# Reworking an Antibody Fv Against the PB1 Domain of NADPH Oxidase Activator

The surface covered here is a greasy patch with a charged rim. Strands supply a phenylalanine and a leucine, a helix adds a valine, a methionine and a lysine, and acidic side chains crowd the edges. It belongs to the PB1 domain of NADPH oxidase activator from *Dictyostelium discoideum*, and the binder is an antibody Fv, a heavy and a light variable domain.

Each step below applies one or more substitutions to the parent, the running best design. A substitution set that scores above the parent replaces it; otherwise the parent stands. Structures and outcomes alike are computed, not measured: a model's judgement of the predicted interface, not an assay, sets each label, and whether any design really binds is unknown.

Target sequence: KITLKVFYKDRRLIQIPVPCNLSTFIQKIELKFEITISDKFSLSFQLDGEENEINSQVQLDKMICMEINEINVKDI

Starting design: VH: QVHLQQSGAELMKPGASVKISCKATGYTFRRYLIEWVKQRPGHGLEWLGEIAMGGDFIHYNEKFKGKATFTTDTSSNTAYMQLSSLTSEDSAVYYCSRSPLTRGMDYWGQGTSVTVSS VL: DIVMTQATPSIPVTPGESVSISCRSNKSAVSPNGIRRLYWFLQRPGQSPRLLIFRLSSRASGVPDRFSGSGSGTAFTLRISRVEAADVGIYFCLQHFNDLYTFGAGTKLELK

Backbone model:
Amino acid sequence: KITLKVFYKDRRLIQIPVPCNLSTFIQKIELKFEITISDKFSLSFQLDGEENEINSQVQLDKMICMEINEINVKDI
Amino acid sequence: QVHLQQSGAELMKPGASVKISCKATGYTFRRYLIEWVKQRPGHGLEWLGEIAMGGDFIHYNEKFKGKATFTTDTSSNTAYMQLSSLTSEDSAVYYCSRSPLTRGMDYWGQGTSVTVSS
Amino acid sequence: DIVMTQATPSIPVTPGESVSISCRSNKSAVSPNGIRRLYWFLQRPGQSPRLLIFRLSSRASGVPDRFSGSGSGTAFTLRISRVEAADVGIYFCLQHFNDLYTFGAGTKLELK
């Protein structure tokens, strides 16, 4: 289990299992912020000043592998 | 300073396997992947896939799944690529490169030439 | 399949000239957050590729400002101002889309 700092208008904490499938990751964000994630939302993290999106299982696995623990959620 | 040192040239027979090494020095963060790239004259550059230096994340280009196998040895900070069931189509220069995700392949090894005799 | 096309295989230049190298994708490579994952590399004779441009237009460390990248949609351009003899070699574009890196076939820049 790992703890993520997720920002959507404010910062909140979620815990995710390791490994974590993309649907579980999205569901935990949806529950924490009481939103429905769709193509109207962008999930991403920052690495070395660059924004890296999370929209596939590969990208989520990379985030976890790289021990990134801060996530941004943005309205599109 | 970042440096990727690859193993030397290989002359191989069809049907054999070969293992290429890529030793990384000069960086301490787990936030980089090792990318593997194949270069043949007339076929340009082809991405084979990527591996985290802990071996806990591997992503293959589907075209090369089963041909290439990636491993690492964290004690020596070395990534490996094994090519199996070699044919003349595997004759190429193979590069390792590090990748900070969206910035792509910022440092490259010197390349390892693999020649498969017919 | 994603295809990156560099339609011009070779461009002869004289030192001091400016040159543009083109790259086209058959798929629009804009991520949902607007980021373009388009890269340019130079491979000088006998050397490994060197990253010049990442994220469409950002210069990699140590790359002079006479190199610039641009583009929109599926069409991309690397511009080199005041070409030098050291700029000869093969220029590759690279796109990262749907978790796949795809290279163009390359454009050779050569002294005429």

Residues are numbered sequentially along each chain, not by an antibody scheme. In the starting design, heavy L101 packs on target F45, L47 and K62, while heavy F57 sits on V58, D61, K62 and C65. Heavy R30 forms a salt bridge with E67, and heavy E50 forms one with K62. The light chain reaches the acidic edge: S31 hydrogen-bonds to E53, I35 packs on E51, and D99 bonds to S56 and Q59.

## Step 1: heavy L33R, light N33L and light D99N

Heavy L33R, in CDR-H1, is combined with light N33L in CDR-L1 and light D99N in CDR-L3. The predicted effect is strongly negative, and the parent stays. Heavy L33 packs on target K62 and M66, light D99 hydrogen-bonds to S56 and Q59, and light N33 makes only slight contact. The model can no longer place the variant reliably, so no new contacts can be read. One likely contributor is heavy R33, which would bring positive charge to K62, but the three changes are not separated.

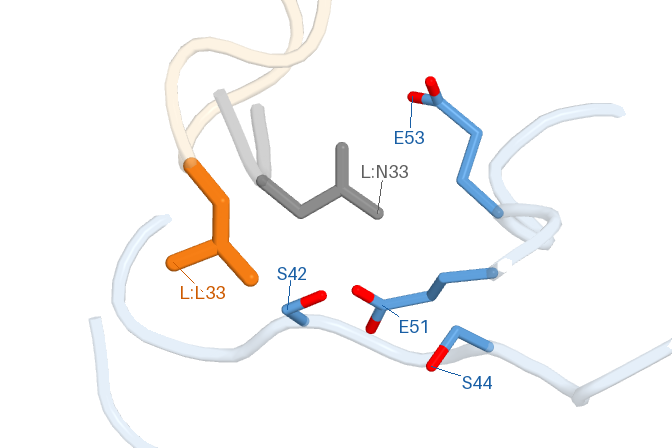
Light N33L laid onto the parent's pose, with the old side chain in gray, the new one in orange and target residues S42, S44, E51 and E53 in blue. Each close-up shows one of several predicted models, with close polar atoms joined by dashes; a bond that most other predictions lack is treated as absent in the text.

## Step 2: heavy F57H, heavy L101I and light S31D

Heavy F57H (CDR-H2), heavy L101I (CDR-H3) and light S31D (CDR-L1) go in together. The variant scores far below the parent, which is kept. In the parent, F57 covers V58, D61, K62 and C65, L101 covers F45, L47 and K62, and light S31 hydrogen-bonds to E53. The predicted docking becomes too uncertain to show what replaces these contacts. Light D31 would put a negative charge beside acidic E53, a plausible penalty, though the blame cannot be divided.

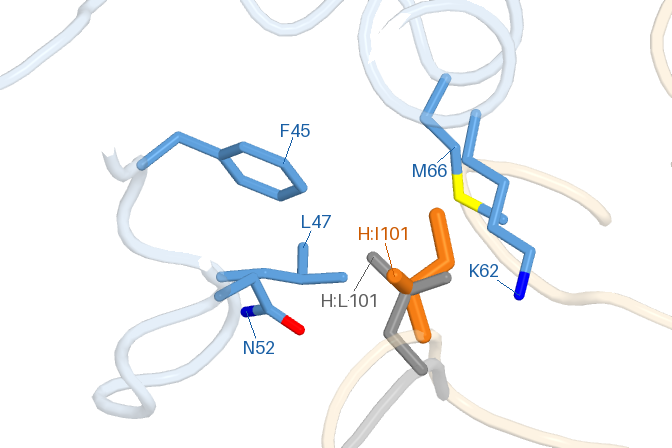
Heavy L101I laid onto the parent's pose, near target F45, L47, N52, K62 and M66.

## Step 3: heavy R30K and heavy L101N

Heavy R30K, in CDR-H1, is paired with heavy L101N, in CDR-H3. The predicted effect is negative, and the parent remains. R30 holds a salt bridge with target E67, and L101 fills the patch formed by F45, L47 and K62. The variant has no dependable pose. Lysine keeps the positive charge at position 30, whereas asparagine puts a polar group against a non-polar surface, so L101N is the likelier problem. That is an inference, since the pair was tried only together.

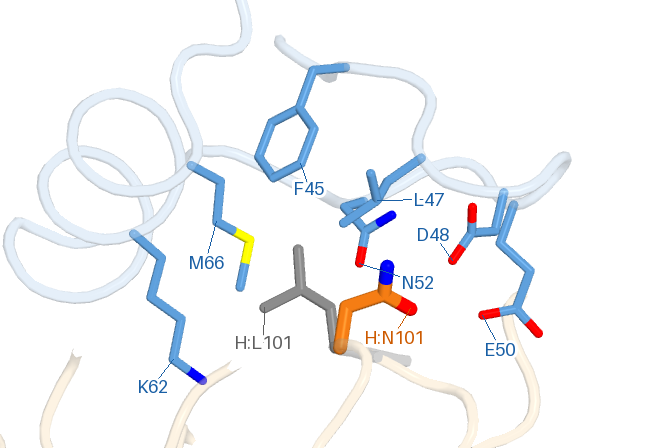
Heavy L101N, near target F45, L47, D48, E50, N52, K62 and M66.

## Step 4: heavy Y32H

Heavy Y32H is a single substitution in CDR-H1. The predicted effect is positive, and H32 is carried forward in a new parent. Y32 only grazes target M66, and H32 does little more, lightly touching D48 and M66. The clearer change is next door, where the side chain of heavy R31 gains a hydrogen bond to the backbone of M66. Perhaps the smaller histidine lets its neighbor settle better. Because nothing else changed, the gain belongs to Y32H, even though its own contacts stay slight.

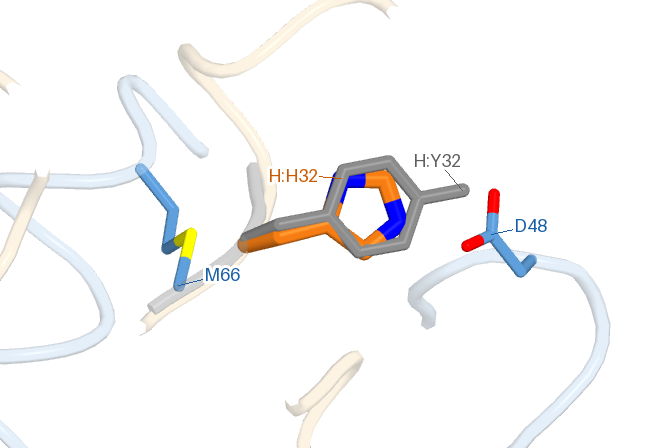
Heavy Y32H, near target D48 and M66.

## Step 5: heavy E50L and heavy H59Q

Two CDR-H2 residues change, heavy E50L and heavy H59Q. The variant scores far below the parent, so neither is kept. E50 forms a salt bridge with target K62, and H59 packs on V58. With the variant, the model loses confidence in where the antibody sits. Leucine cannot pair with a lysine's charge, which probably hurts, but the share due to H59Q is unknown.

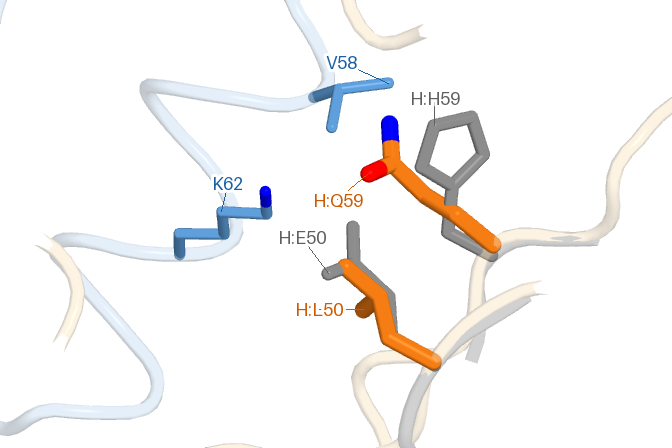
Heavy E50L and H59Q laid onto the parent's pose, near target V58 and K62.

## Step 6: heavy L101F, light R37H and light R55G

Heavy L101F (CDR-H3) joins light R37H (CDR-L1) and light R55G (CDR-L2). The predicted effect is neutral, and the parent is retained. In the current parent, L101 packs on target F45, L47, N52 and M66; F101 keeps all four and adds K62. Light H37 gains a hydrogen bond to E53, while G55 gives up the salt bridge that R55 makes with E50. Gains and losses may roughly cancel. The result suggests that another large, non-polar side chain can occupy position 101.

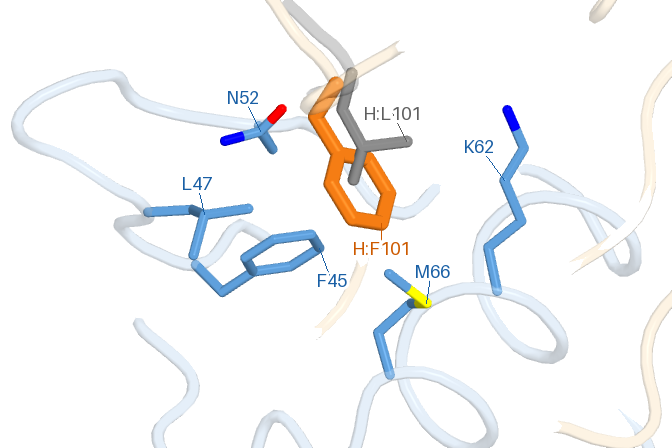
Heavy L101F, near target F45, L47, N52, K62 and M66.

## Step 7: heavy R31F and light R55Q

Heavy R31F, in CDR-H1, is combined with light R55Q, in CDR-L2. The predicted effect is strongly negative; the parent is unchanged. R31 packs on target L47 and M66 and its side chain hydrogen-bonds to the backbone of M66, while light R55 pairs with E50. No trustworthy pose remains. Phenylalanine could still offer bulk but not the hydrogen bond, and glutamine lacks the charge to pair with E50. Step 6 tolerated the loss of R55 in other company, which points some suspicion at R31F without proving it.

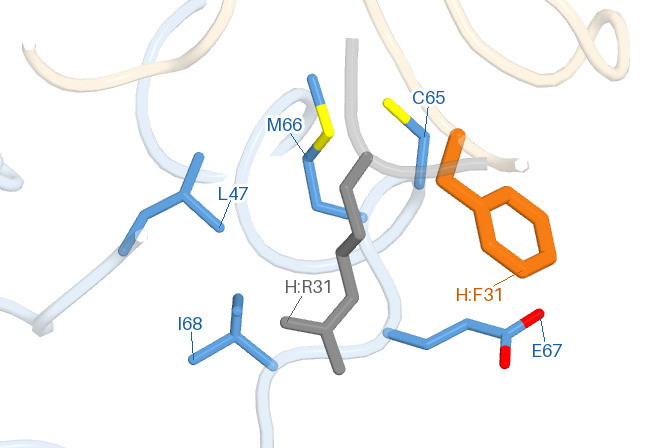
Heavy R31F laid onto the parent's pose, near target L47, C65, M66, E67 and I68.

## Step 8: heavy F57I and heavy T102K

Heavy F57I, in CDR-H2, is made with heavy T102K, in CDR-H3. The variant scores far below the parent, and both substitutions are dropped. F57 lies across target V58, D61, K62 and C65. T102 packs on E50 and hydrogen-bonds to N52 and to the backbone of E51. The model offers no reliable arrangement for the replacements. Isoleucine is non-polar but lacks the breadth of an aromatic ring, a possible reason at position 57. The effect of T102K is not isolated.

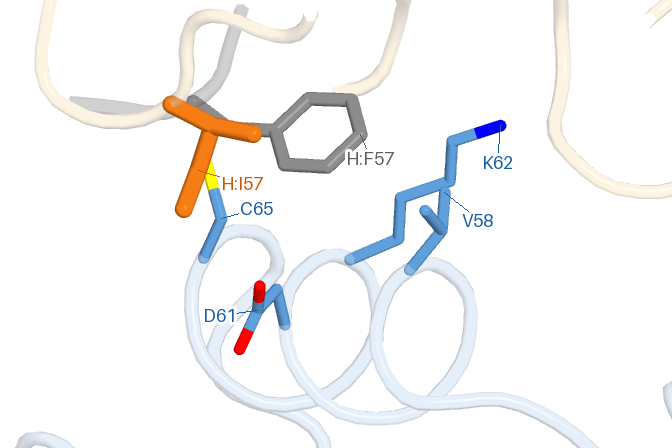
Heavy F57I, near target V58, D61, K62 and C65.

## Step 9: light N33L

Light N33L, seen earlier in a group, is now tried alone in CDR-L1. The predicted effect is neutral, so the parent keeps N33. The asparagine's hydrogen bond to target S42 is exchanged for packing on S42 and E53, plus a hydrogen bond from the backbone of L33 to E53. Light I35 also packs on E53, while heavy T102 loses its packing on E50. Non-polar contact seems to compensate for the lost polar one, so this position tolerates either kind of side chain.

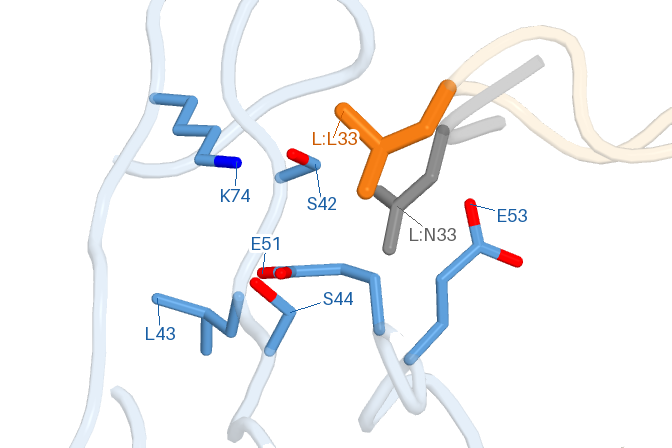
Light N33L, near target S42, L43, S44, E51, E53 and K74.

## Step 10: heavy R30N, heavy L33V and heavy L101H

Three heavy-chain substitutions arrive together: R30N and L33V in CDR-H1, and L101H in CDR-H3. The predicted effect is strongly negative, and the parent holds. R30 bridges to target E67, L33 packs on K62 and M66, and L101 packs on F45, L47, N52 and M66. None of the replacements can be placed with confidence. Asparagine has no charge to offer E67, valine is smaller than leucine, and histidine is more polar; any of these could contribute.

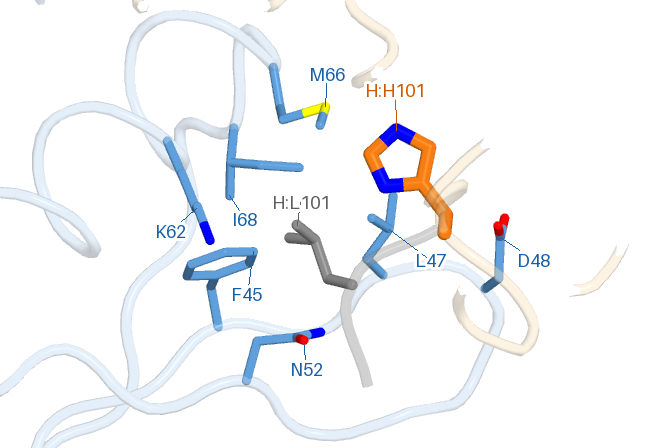
Heavy L101H laid onto the parent's pose, near target F45, L47, D48, N52, K62, M66 and I68.

## Step 11: light S31T

Light S31T is a lone substitution in CDR-L1. It scores below the parent, which therefore keeps S31. Serine hydrogen-bonds to target E53; threonine packs on E53 but loses that bond. Nearby, light N33 gains packing on S42. The lost polar contact is a reasonable explanation, since the extra methyl group does not appear to make up for it in this setting.

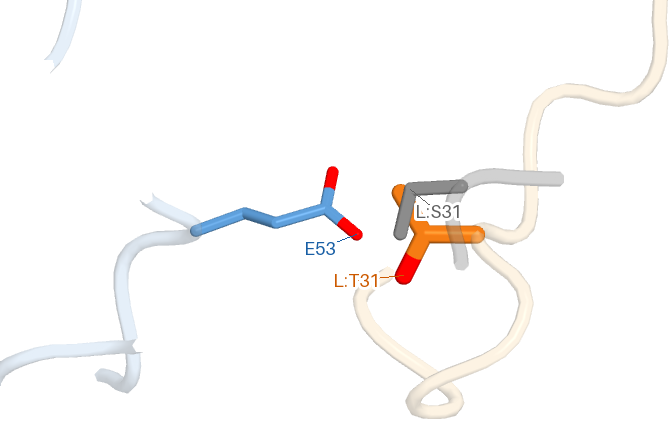
Light S31T, near target E53.

## Step 12: heavy P100L and heavy L101I

Neighboring CDR-H3 residues change, heavy P100L and heavy L101I. The predicted effect is negative, and the parent stays in place. P100 only brushes target L47 and D48, and L100 makes no lasting contact. At position 101, isoleucine still packs on L47 and M66 but loses F45 and N52. Being non-polar is apparently not enough if the side chain covers less of the patch, although P100L may share the blame.

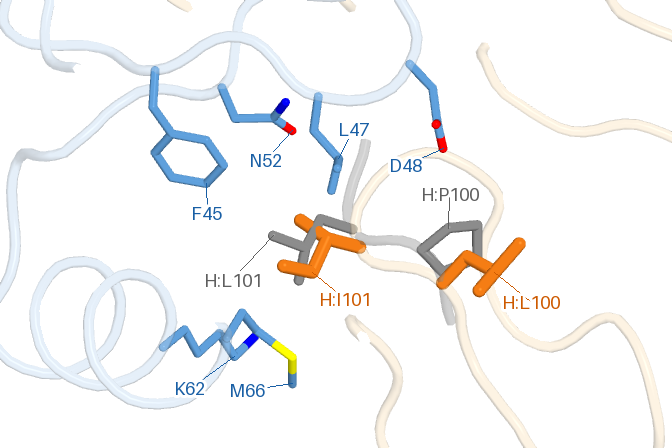
Heavy P100L and L101I, near target F45, L47, D48, N52, K62 and M66.

## Step 13: heavy D56K, heavy T102S and light N33L

Heavy D56K (CDR-H2), heavy T102S (CDR-H3) and light N33L (CDR-L1) are combined. The predicted effect is positive, and all three enter the new parent. Light L33 packs on target S42, E53 and K74. S102 keeps its hydrogen bonds to N52 but loses T102's contacts with E50 and E51, and K56 has no steady contact. Heavy R31 now hydrogen-bonds to the backbone of E67, and heavy R103 to that of D48. Light N33L was neutral alone, so the gain depends on D56K, T102S or the combination; the contacts do not say which.

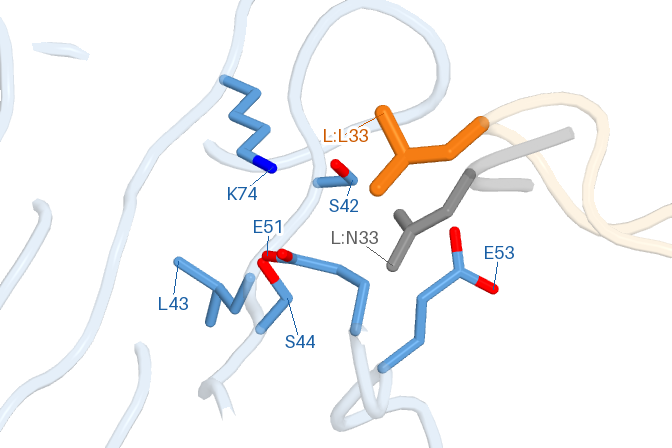
Light N33L, near target S42, L43, S44, E51, E53 and K74.

## Step 14: heavy S102P and light L33R

Heavy S102P, in CDR-H3, is paired with light L33R, in CDR-L1. The variant scores far below the parent, which is kept. P102 packs on target E50 but loses both hydrogen bonds to N52. Light R33 gains a salt bridge with E51, yet lies near the like charge of K74 and gives up its contacts with E53. Heavy R31 and R103 also lose backbone contacts. The new salt bridge evidently does not offset the combined losses, whose individual weights are unknown.

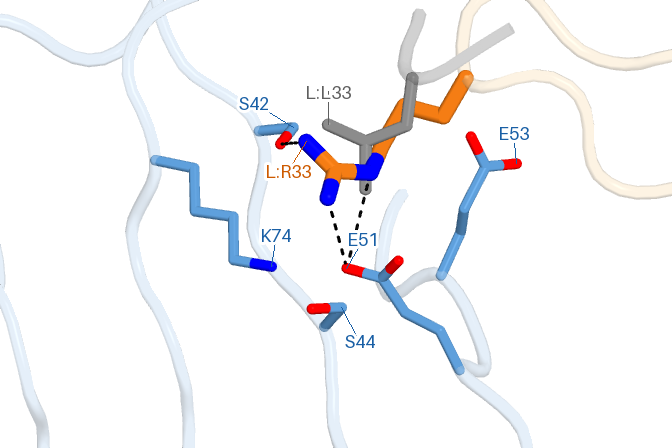
Light L33R, near target S42, S44, E51, E53 and K74.

## Step 15: heavy A52S and heavy L101Q

Heavy A52S, in CDR-H2, accompanies heavy L101Q, in CDR-H3. The predicted effect is strongly negative, and the parent survives. Position 52 grazes target C65 before and after. Q101, however, packs only on L47, where L101 also covers F45, N52 and M66. A polar side chain suits this greasy patch poorly, so L101Q is the likelier cause, though A52S was not tested alone.

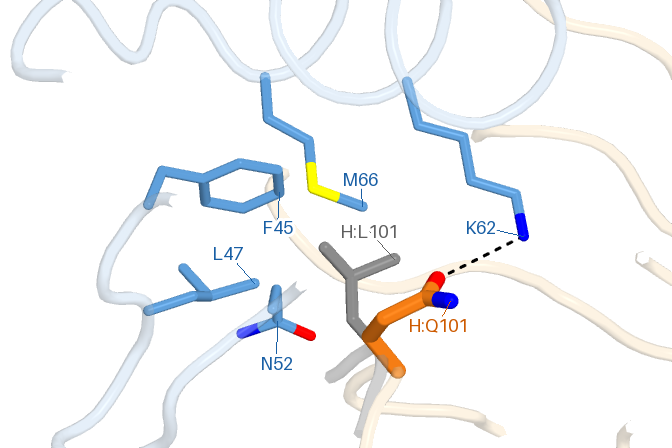
Heavy L101Q, near target F45, L47, N52, K62 and M66.

## Step 16: heavy L33I and heavy R103S

Heavy L33I, in CDR-H1, is joined by heavy R103S, in CDR-H3. The variant scores below the parent, so L33 and R103 remain. I33 still packs on target K62 and M66, just as leucine does. S103 loses everything R103 provides: a salt bridge with E50 and a hydrogen bond to the backbone of D48. The missing positive charge is the more plausible cause, but the pair leaves this unconfirmed.

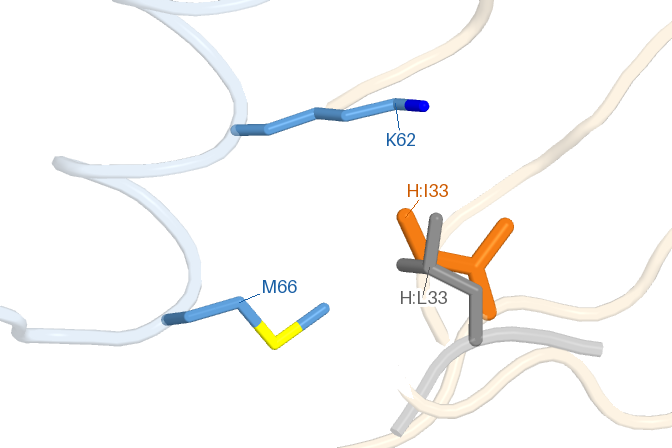
Heavy L33I, near target K62 and M66.

## Step 17: heavy L101R and heavy S102D

Adjacent CDR-H3 residues become charged, heavy L101R and heavy S102D. The predicted effect is strongly negative, and the parent is unaltered. L101 fills the patch around target F45, L47, N52 and M66, while S102 hydrogen-bonds to N52. No firm pose emerges for the variant. Arginine would bring charge to a largely non-polar patch, and aspartate would add negative charge to an acidic neighborhood; both are plausible faults, not separable here.

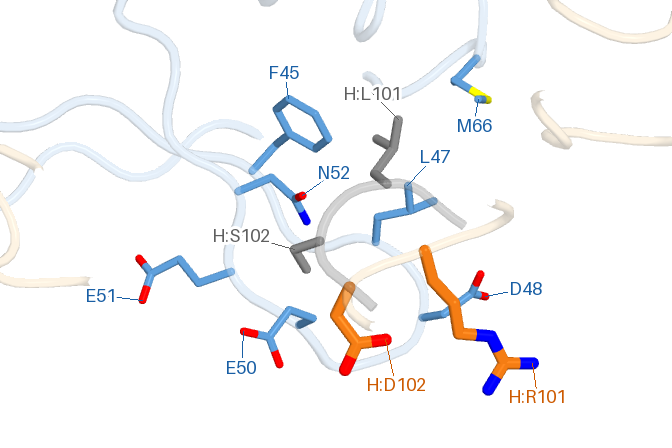
Heavy L101R and S102D, near target F45, L47, D48, E50, E51, N52 and M66.

## Step 18: light S31T and light R37Q

Light S31T returns, this time with light R37Q, both in CDR-L1. The predicted effect is positive, and both are carried forward. Here T31 keeps the hydrogen bond to target E53 and packs on it as well, unlike in step 11. R37 only skims N52 and E53, and Q37 makes no steady contact. Light P32 gains packing on N55, and light R55 on E50. Threonine may succeed because the bond survives, but whether R37Q or the altered parent allows this is unresolved.

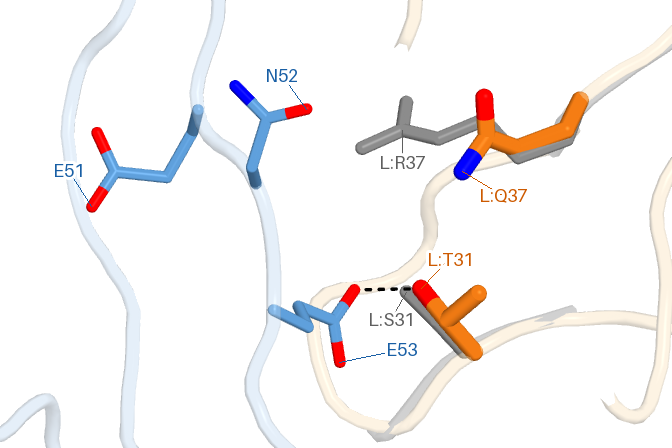
Light S31T and R37Q, near target E51, N52 and E53.

## The final design

The last parent is the overall best. It carries heavy Y32H, D56K and T102S, and light S31T, N33L and R37Q. It is predicted to score far above the starting design, with a confidently modelled interface.

Final design: VH: QVHLQQSGAELMKPGASVKISCKATGYTFRRHLIEWVKQRPGHGLEWLGEIAMGGKFIHYNEKFKGKATFTTDTSSNTAYMQLSSLTSEDSAVYYCSRSPLSRGMDYWGQGTSVTVSS VL: DIVMTQATPSIPVTPGESVSISCRSNKSAVTPLGIRQLYWFLQRPGQSPRLLIFRLSSRASGVPDRFSGSGSGTAFTLRISRVEAADVGIYFCLQHFNDLYTFGAGTKLELK

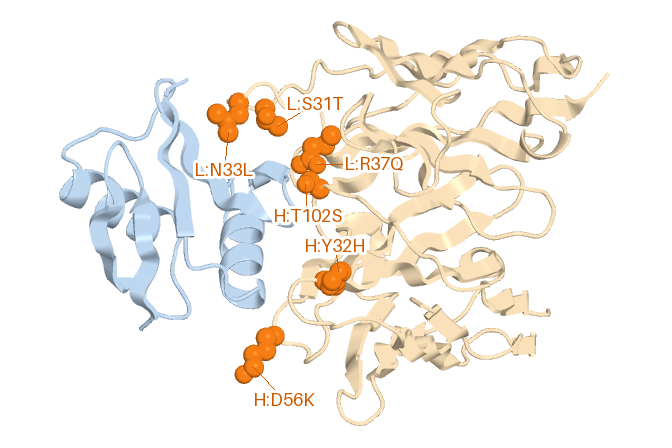
The whole final complex, with the target in pale blue, the binder in pale orange and the side chains that differ from the start as orange spheres.

## What this target wants from a binder

The predictions favor a large, non-polar side chain at heavy 101, set against target F45, L47 and M66. Leucine serves well, and phenylalanine was neutral in company. Isoleucine and every polar or charged replacement fell below the parent, always alongside other changes. Heavy F57, over V58 and C65, also looks worth keeping, as does a non-polar residue at heavy 33.

Around this core, charges should be matched. The predictions favor positive side chains at heavy 30 and 103, facing E67 and E50, and a negative one at heavy 50, facing K62. Heavy R31 appears useful for its packing and its hydrogen bonds to the target's backbone. Evidence for all of these comes from grouped substitutions, so it is suggestive rather than firm. Light R55 also pairs with E50, but its loss was tolerated once.

The light chain needs a side chain at position 31 that keeps its hydrogen bond to E53; threonine does so only in some settings. Light 33 accepts asparagine or leucine, while arginine fared badly in a pair. Heavy Y32H is the one gain traced to a single substitution, and it shows that a residue with slight contacts can still matter.

What to avoid, on these predictions, is polarity or charge in the greasy center, negative charge beside the acidic edge, and trading a matched charge for a neutral side chain.